# Substitutions in a nanobody against a HEAT repeat protein

The target was a HEAT repeat protein from Eubacteriales, possibly a single domain of it.

Target sequence: MSKIVSKEVQEFVDNRLDKGFFESNPLKQMSAYRIMDITFSVDAMDEQIYKELPEDKKKQIKEENKIAENEEDIDKLYNMLRKELNPSTIEIIANKLMKHKEMIVPRMLESLKRSGNDCFVESSARILIKAEDNYSKAIAAILSEIKYPYTKAVMCYVLGKIGNEEYIQTLYNQFISFKKNYKDDEYSEGPLLGLYELKRKYEF

Starting nanobody, numbered sequentially along the chain: QVQLVESGGGLVQPGGRLRLSCAASGFIFGRYFMQWYRQSPGTERELVAAISRSGDGTDYGDSVKGRFTISRDNAKTTVYLEMNSLKPEDTATYYCSASNRFGTYWGRGTQVTVSS

Modelled complex:
């Protein structure tokens, strides 16, 4: 039961995600991991980064947060995810939206099937990763229905980040599919980083 | 130094067409989502169009969907907004933006006025 991958998948993992991959610091290769900018998975309120921002940018962030804090209309809050937002603003919106998770999460998953808006996709990914409930099964269920390759790549990363061993084959299959269908390595980086996250968490 | 310079605005009659350009410099263009926003006096900036880093995915504000087209040319480090079937309510200052994990950079804007 603990070994649920084919020999082909195990060989890929052993060769591609070997000791050398783990010994290299992915943060030092940020350009190679564009689709999942390493700081996207870091808390938005990193004090050192915030302190180094220009004062007009700090003021912009505070004003954006205030708008989100004062907005009570759930549809308006949801639609704000389509705009460029600072990570602290996304967190405020997420806290409000997820009080209605039984309505919001199904809506978000449907939106992710069709969305080509990187801001929405990345904000949704952040929300799903940080959620109290685990949505890996629901994400896996929609993966084949996602229209845009970037959205699918991001959801593969989320699946690796919050999922378990049962998704190893799914991520491998998606990696192969991206490598076959696109010359741009950025899409295949999604499932690759997803596999990396699973390998960090599980023995395989 | 990040710089975003919009151009192509102007006065146009209802039903007319404009093409806005946003020339970008001072950053690795392919790493950035690019967006167009617009703002009329007394209103908040509203999202007009967005384009993914690779150009594969797009999104549009409800009021412009079907009439406007965003595109990017990574070789020229430029984002475009093709505006068709323009209406008086499209009158606004149009802003280009580029964003990453540290925040959003804004252009100075270009005025679009739709009037007979």
């Amino acid at each position: 039961m603990s070994k649920i991958v084919s020999k082909e998948v195990q060989e890929f993992v052993d060769n591609r995600l070997d000791k050398g991959f783990f010994e290299s610091n992915p943060l030092k290769q940020m350009s190679a991991y564009r689709i999942m900018d390493i700081t996207f998975s870091v808390d938005a309120m990193d004090e050192q980064i915030y302190k180094e921002l220009p004062e007009d940018k700090k003021k912009q962030i505070k004003e954006e947060n205030k708008i989100a804090e004062n907005e009570e209309d759930i549809d308006k809050l949801y639609n704000m995810l389509r705009k460029e937002l600072n990570p602290s603003t996304i967190e405020i919106i997420a806290n409000k939206l997820m009080k209605h998770k039984e309505m919001i999460v199904p809506r978000m998953l449907e939106s992710l099937k069709r969305s080509g808006n990187d801001c929405f996709v990345e904000s949704s990914a952040r929300i799903l990763i940080k959620a109290e409930d685990n949505y890996s099964k629901a994400i896996a269920a929609i993966l084949s229905e996602i229209k845009y390759p970037y959205t699918k790549a991001v959801m593969c990363y989320v699946l690796g980040k919050i999922g378990n061993e049962e998704y190893i084959q799914t991520l491998y299959n998606q990696f192969i599919s991206f490598k076959k269908n696109y010359k741009d390595d950025e899409y295949s980086e999604g499932p690759l980083l997803g596999l990396y996250e699973l390998k960090r968490k599980y023995e395989f | 130094q990040v710089q975003l310079v919009e151009s192509g605005g102007g006065l146009v009659q209802p039903g007319g067409r404009l093409r806005l350009s946003c020339a970008a410099s001072g950053f690795i263009f392919g790493r950035y989502f690019m967006q167009w926003y617009r703002q009329s006096p007394g209103t908040e900036r509203e999202l007009v169009a967005a384009i993914s880093r690779s150009g594969d995915g797009t999104d549009y504000g409800d009021s412009v969907k079907g009439r406007f087209t965003i595109s990017r040319d990574n070789a020229k480090t430029t984002v475009y907004l093709e505006m068709n079937s323009l209406k008086p309510e499209d009158t606004a200052t149009y802003y280009c933006s580029a964003s990453n994990r540290f925040g959003t950079y804004w252009g100075r804007g270009t005025q679009v006025t739709v009037s007979s």

Nothing was measured in the laboratory; every structure and every effect on binding was a computed prediction.

## 1. D56→S

In the binder's CDR2, D56 hydrogen-bonded to target Y187. With D56→S in place, predicted binding fell sharply. The mutant had no reliable pose. Serine is shorter and uncharged, so it may have been a poor replacement for the carboxylate facing the tyrosine hydroxyl.

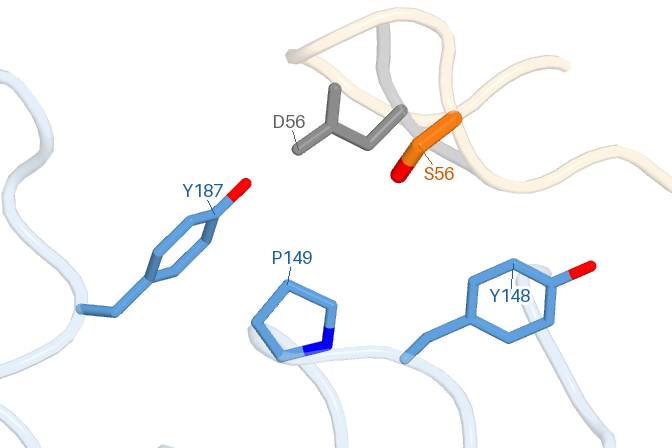
D56→S near target Y148, P149 and Y187, with the old side chain gray, the new one orange and target residues blue. In every panel, a dashed line is a polar contact in that particular model; a bond that most other predictions lack is treated as absent in the text.

## 2. D56→E

D56→E lengthened the same partner of target Y187 by one carbon. When it was introduced, modelled binding improved, and the mutant became the working design. E56 rested against target Y148, although the Y187 hydrogen bond was absent. The extra reach probably added packing while preserving the negative charge.

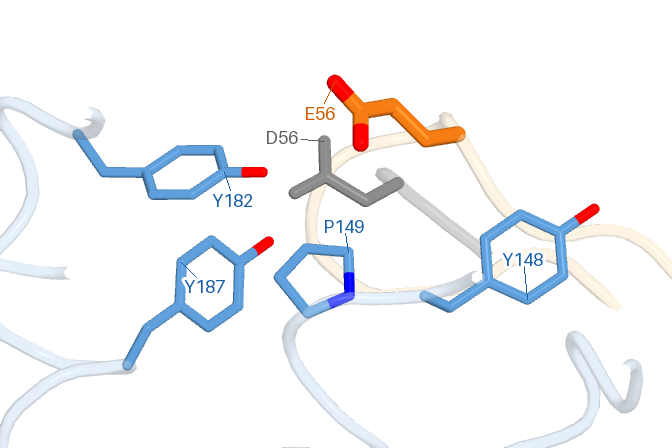
D56→E with target Y148, P149, Y182 and Y187.

## 3. Q35→R + S99→A

Q35 in CDR1 grazed target R82, E84 and C119, while S99 in CDR3 packed against and hydrogen-bonded to target E84. The predicted effect on affinity was strongly detrimental. No dependable pose emerged. Placing arginine near target R82 or deleting the serine hydroxyl could each have been responsible.

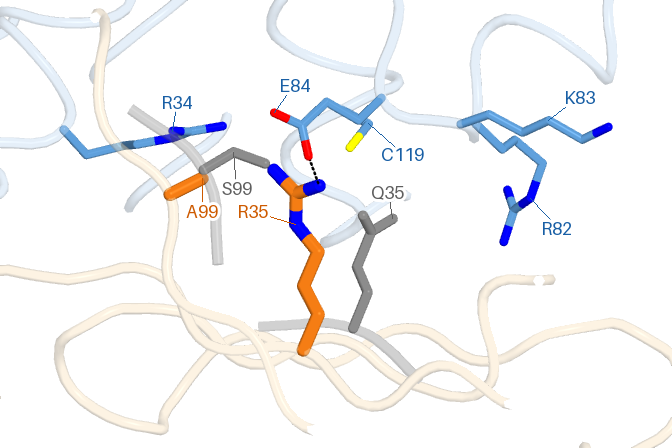
Q35→R + S99→A with target R82, K83, E84 and C119.

## 4. G57→L

G57 in CDR2 lay in marginal contact with target G116 and Y148. The G57→L mutant was predicted to be far inferior, and it could not be placed with confidence. The loop may have depended on glycine's small size or backbone flexibility.

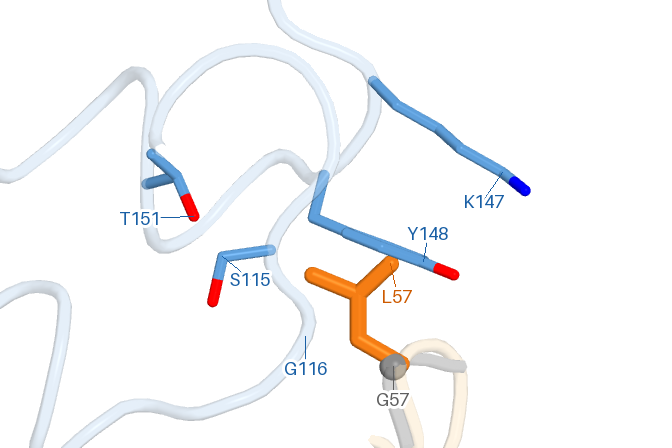
G57→L laid onto the earlier design's pose, with target S115, G116 and Y148.

## 5. G57→F

G57→F put an aromatic ring at the same glycine, beside target G116 and Y148. Computed binding came out weaker than for the working design. F57 packed against target S115, G116, N117 and Y148, but binder S54 lost its hydrogen bond to target Y187 and binder D59 its packing on target N117. Binder R53 also approached the like-charged target R34. The ring apparently gained contacts at its neighbours' expense.

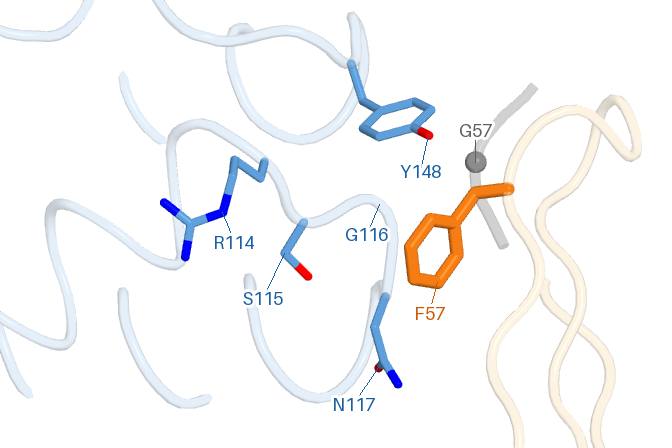
G57→F with target S115, G116, N117 and Y148.

## 6. S99→Q

Binder S99 both touched and hydrogen-bonded to target E84. With S99→Q in place, predicted binding dropped. Glutamine kept the packing but not the hydrogen bond, suggesting that the short hydroxyl side chain better matched the distance to the carboxylate.

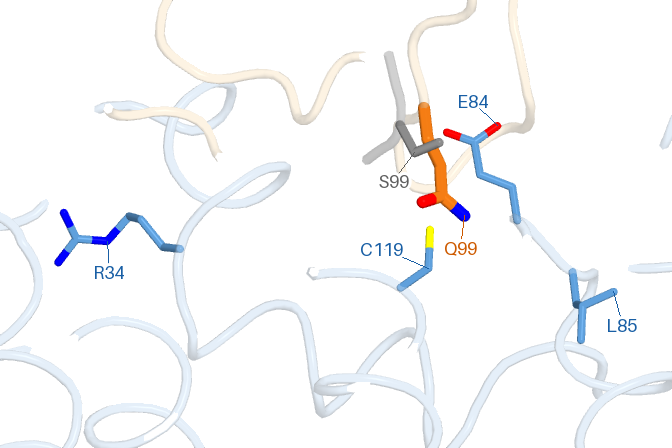
S99→Q with target R34, E84, L85 and C119.

## 7. Q35→F

Binder Q35 made only light contact with target R82, E84 and C119. When phenylalanine replaced it, modelled binding weakened and the pose became uncertain. A rigid, nonpolar ring may have been ill suited to these largely charged surroundings.

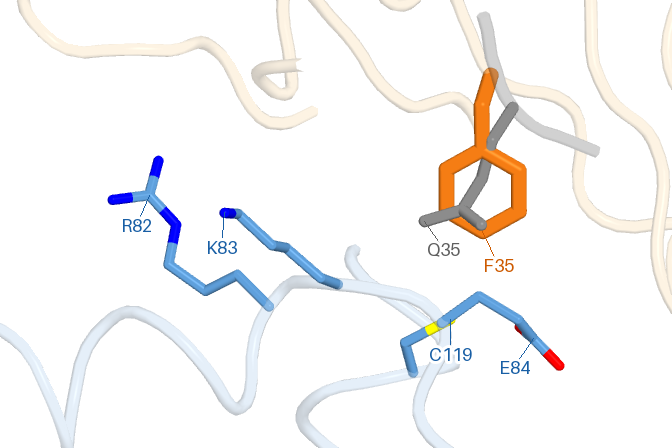
Q35→F with target R82, K83, E84 and C119.

## 8. E56→I

Binder E56 lay against target Y148. The expected effect of E56→I on affinity was severely detrimental, and no credible pose was found. Together with the serine result, this suggested that the position needed an acidic group, which a hydrophobic side chain could not replace.

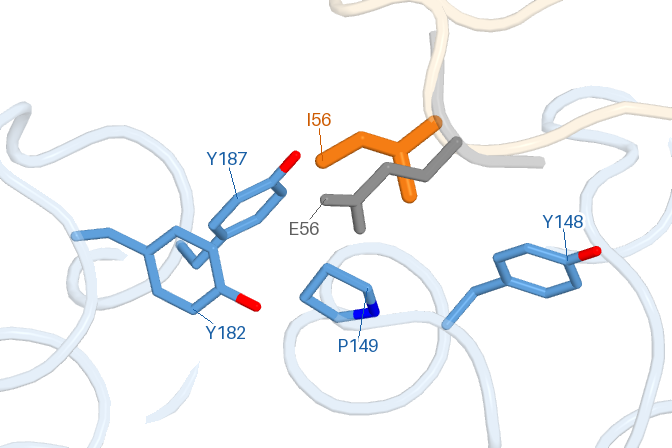
E56→I with target Y148, P149, Y182 and Y187.

## 9. F33→W + T58→I

F33 in CDR1 packed against target N117, D118 and C119, and T58 in CDR2 brushed target G116 and Y148. The double mutant was predicted to bind far more weakly. It lacked a reliable pose. Tryptophan may have crowded the site, but its effect could not be separated from that of isoleucine.

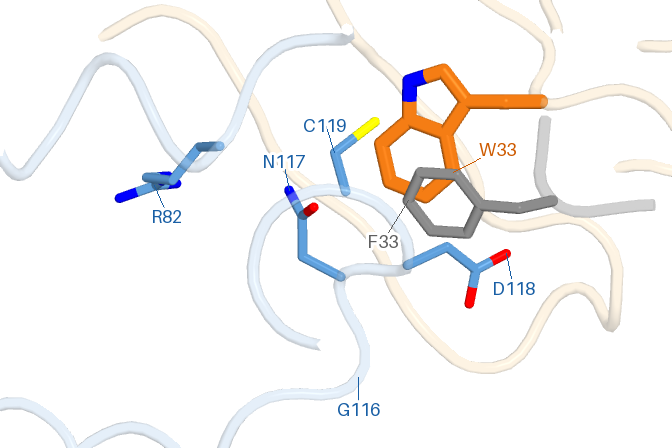
F33→W with target N117, D118 and C119.

## 10. F33→P + R101→G

Binder F33 covered target N117, D118 and C119, while R101 in CDR3 lay against target D37 and F40. With both replaced, computed binding came out much stronger, and this mutant became the working design.

P33 packed against target R34 and D118, and G101 only skimmed target P87. New hydrogen bonds involving the backbone joined binder R53 to target D118 and binder T104 to target K57, which binder Y105 also contacted. The bond from binder S54 to target Y187 was lost. Removing two large side chains may have let the loops settle more closely, though neither substitution could be credited alone.

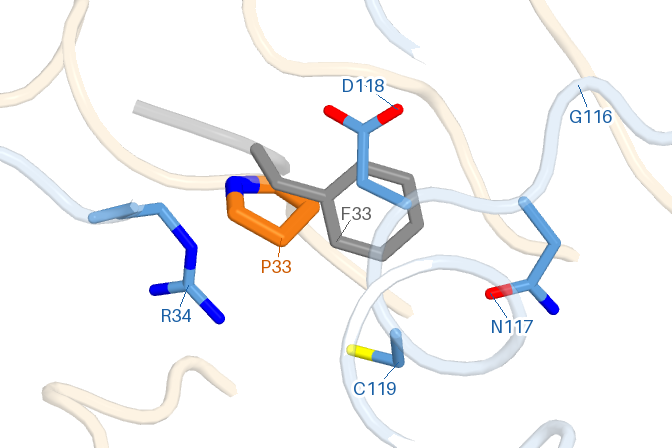
F33→P with target R34, N117, D118 and C119.

## 11. T58→R + F102→T

Binder T58 was just within reach of target G116, and F102 in CDR3 packed against target I49. With T58→R + F102→T in place, predicted binding stayed about level, and the pair was not adopted. R58 still only grazed G116, while T102 lightly touched target L53. Either both positions were tolerant or the two effects cancelled.

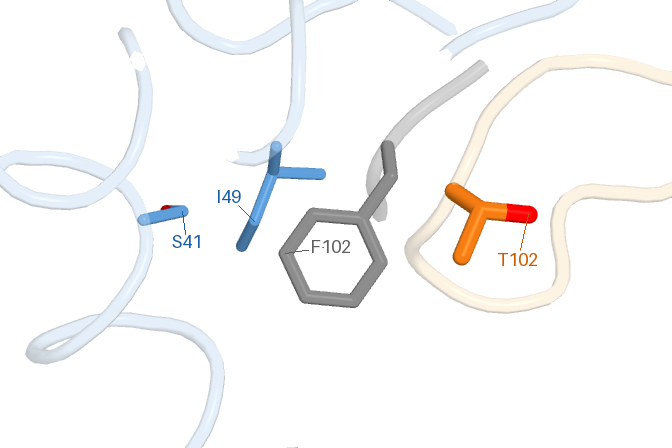
F102→T with target S41 and I49.

## 12. G103→R

G103 in CDR3 made slight contact with target K57. When arginine was introduced, modelled binding weakened greatly. The pose shifted, R103 merely brushed target L53, and binder T104 and Y105 lost their hold on K57. A long, positive side chain near that lysine probably displaced the loop.

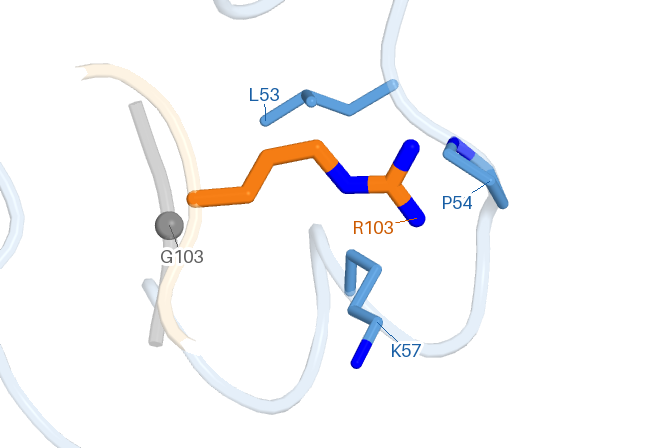
G103→R with target L53, P54 and K57.

## 13. P33→W

Binder P33 sat against target R34 and D118. The predicted effect of P33→W on affinity was strongly detrimental. W33 packed against target D118, C119 and E122, and new contacts appeared elsewhere, including a salt bridge from binder R53 to target D118. However, R53 lost its salt bridge to target E186, binder Q35 its hydrogen bond to the target R82 backbone, and binder S99 its packing on target E84. The large ring seemed to fit only by disturbing the surrounding interface.

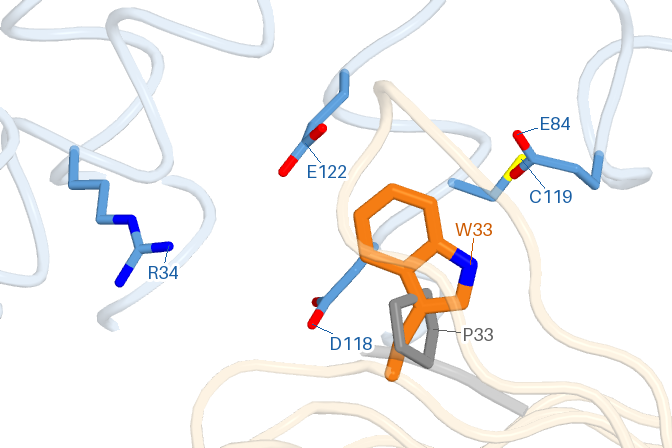
P33→W with target R34, D118, C119 and E122.

## 14. A50→I

A50 in CDR2 scarcely reached target N117. The A50→I mutant was predicted to be much poorer. I50 packed against target N117 and C119, but the hydrogen bond between binder Q35 and the target R82 backbone disappeared. Added bulk again appeared to cost a nearby polar contact.

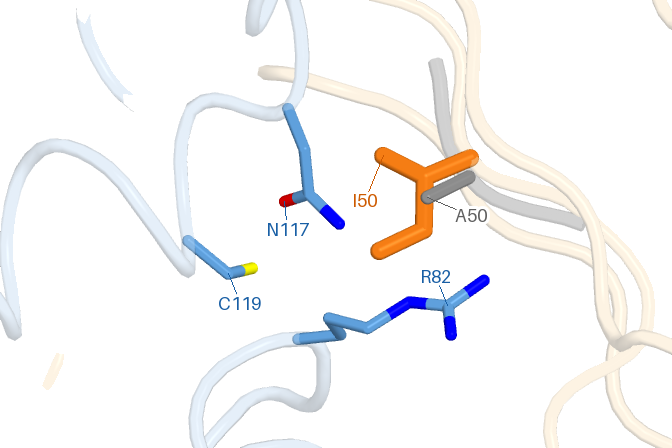
A50→I with target R82, N117 and C119.

## 15. E56→F

In the working design, E56 lightly touched target Y148, P149 and Y187. With E56→F, computed binding came out far weaker, and no trustworthy pose remained. Despite the neighbouring tyrosines, an aromatic ring did no better than serine or isoleucine, consistent with a need for the carboxylate.

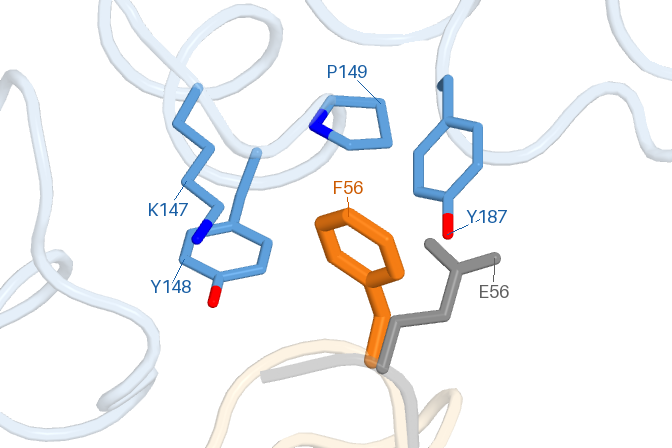
E56→F laid onto the earlier design's pose, with target Y148, P149 and Y187.

## 16. P33→I + R53→Q

Binder P33 contacted target R34 and D118. R53 in CDR2 packed against target Y150 and E186, formed a salt bridge with E186 and made a backbone hydrogen bond to target D118. With both substitutions in place, predicted binding fell steeply. The mutant could not be positioned reliably. Branching at position 33 or reduced contact at position 53 may have contributed.

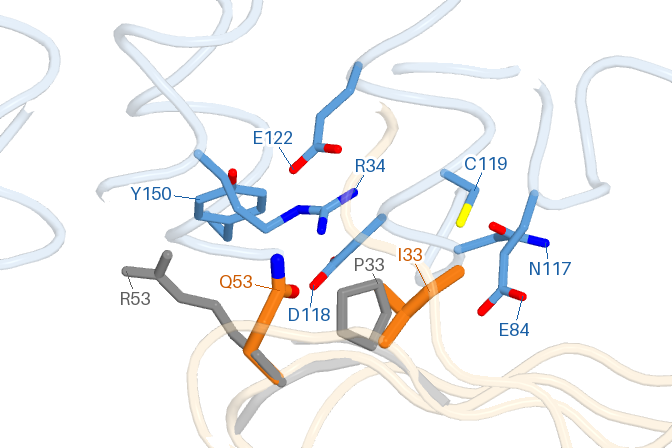
P33→I + R53→Q laid onto the earlier design's pose, with target R34, D118 and Y150.

## 17. R53→Y

R53→Y replaced the binder arginine that contacted target D118, Y150 and E186. When it was introduced, modelled binding improved, and the mutant became the working design. Y53 gave up the E186 salt bridge but kept the backbone bond to D118 and packed against target R34 and Y150. Binder S52 gained a hydrogen bond to target D118, and binder S54 and E56 each gained one to target Y187. A neutral ring probably suited the space beside R34 better than another positive charge.

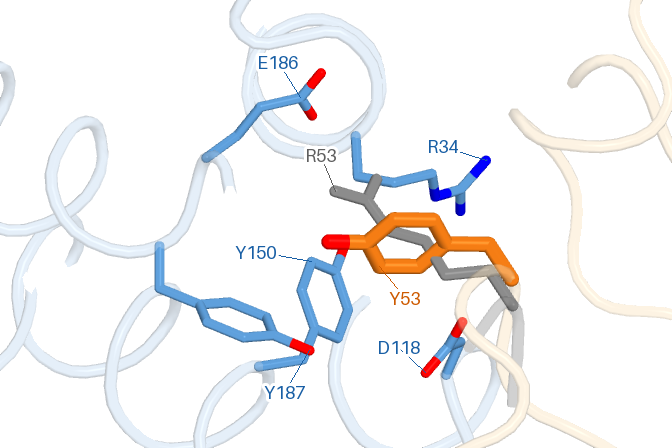
R53→Y with target R34, D118, Y150, E186 and Y187.

## 18. P33→R + D59→E

Binder P33 rested on target R34 and D118. D59 in CDR2 formed a salt bridge with target R82 and both packed against and hydrogen-bonded to target N117. The expected effect on affinity was heavily detrimental, and the pose was unresolved. Arginine may have been repelled by R34, or the longer acid may have overshot its partners.

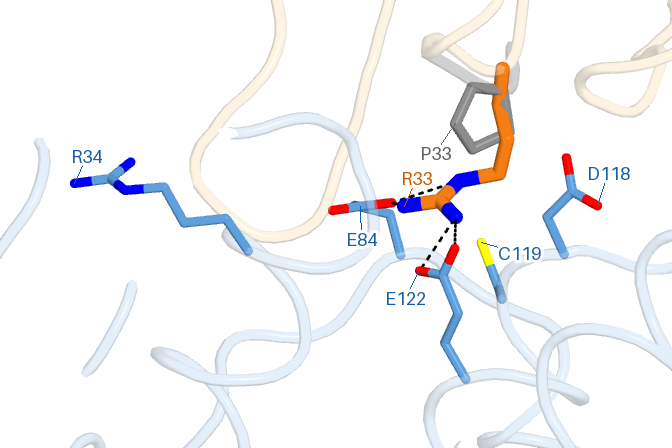
P33→R with target R34, D118, C119 and E122.

## Final design and target preferences

The best design carried F33→P + R53→Y + D56→E + R101→G. It had a confidently modelled interface and was predicted to bind far better than the starting nanobody.

Final sequence: QVQLVESGGGLVQPGGRLRLSCAASGFIFGRYPMQWYRQSPGTERELVAAISYSGEGTDYGDSVKGRFTISRDNAKTTVYLEMNSLKPEDTATYYCSASNGFGTYWGRGTQVTVSS

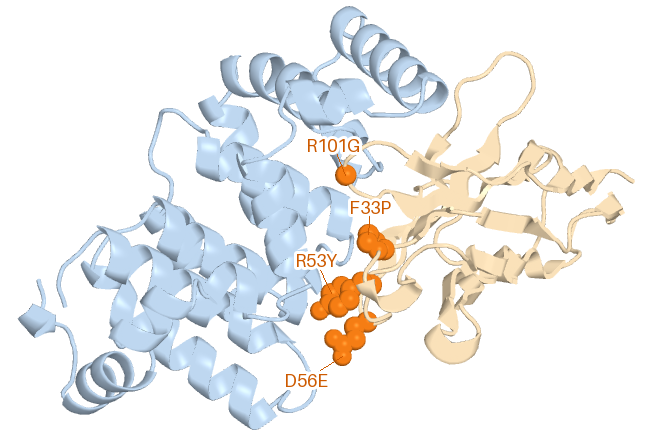
The final complex, with the target pale blue, the binder pale orange and side chains that differ from the start as orange spheres.

In CDR2, the predictions favored an acid at binder position 56, preferably glutamate, facing target Y187, and tyrosine at 53 against target R34 and Y150. Binder S52, S54 and D59 supplied further polar contacts with target D118, Y187, N117 and R82, although none was varied alone.

The target's R82–E84 stretch was held by binder Q35, S97 and S99 and by framework residues Y37, L47 and Y60. Where this region was tested, the predictions favored glutamine at 35 and serine at 99. They also favored proline at 33 combined with glycine at 101. In the final model, binder R31 formed a salt bridge with target D37, and binder G103, T104 and Y105 engaged target N86, K57 and Q60. Binder F102 covered target F40, M45, I49 and L53, but had earlier been replaced, together with T58, at little predicted cost.

The predictions disfavored neutral replacements at binder position 56, tryptophan at 33, and larger side chains at A50, G57, S99 and G103. Extra packing repeatedly failed to compensate for the loss of neighbouring hydrogen bonds.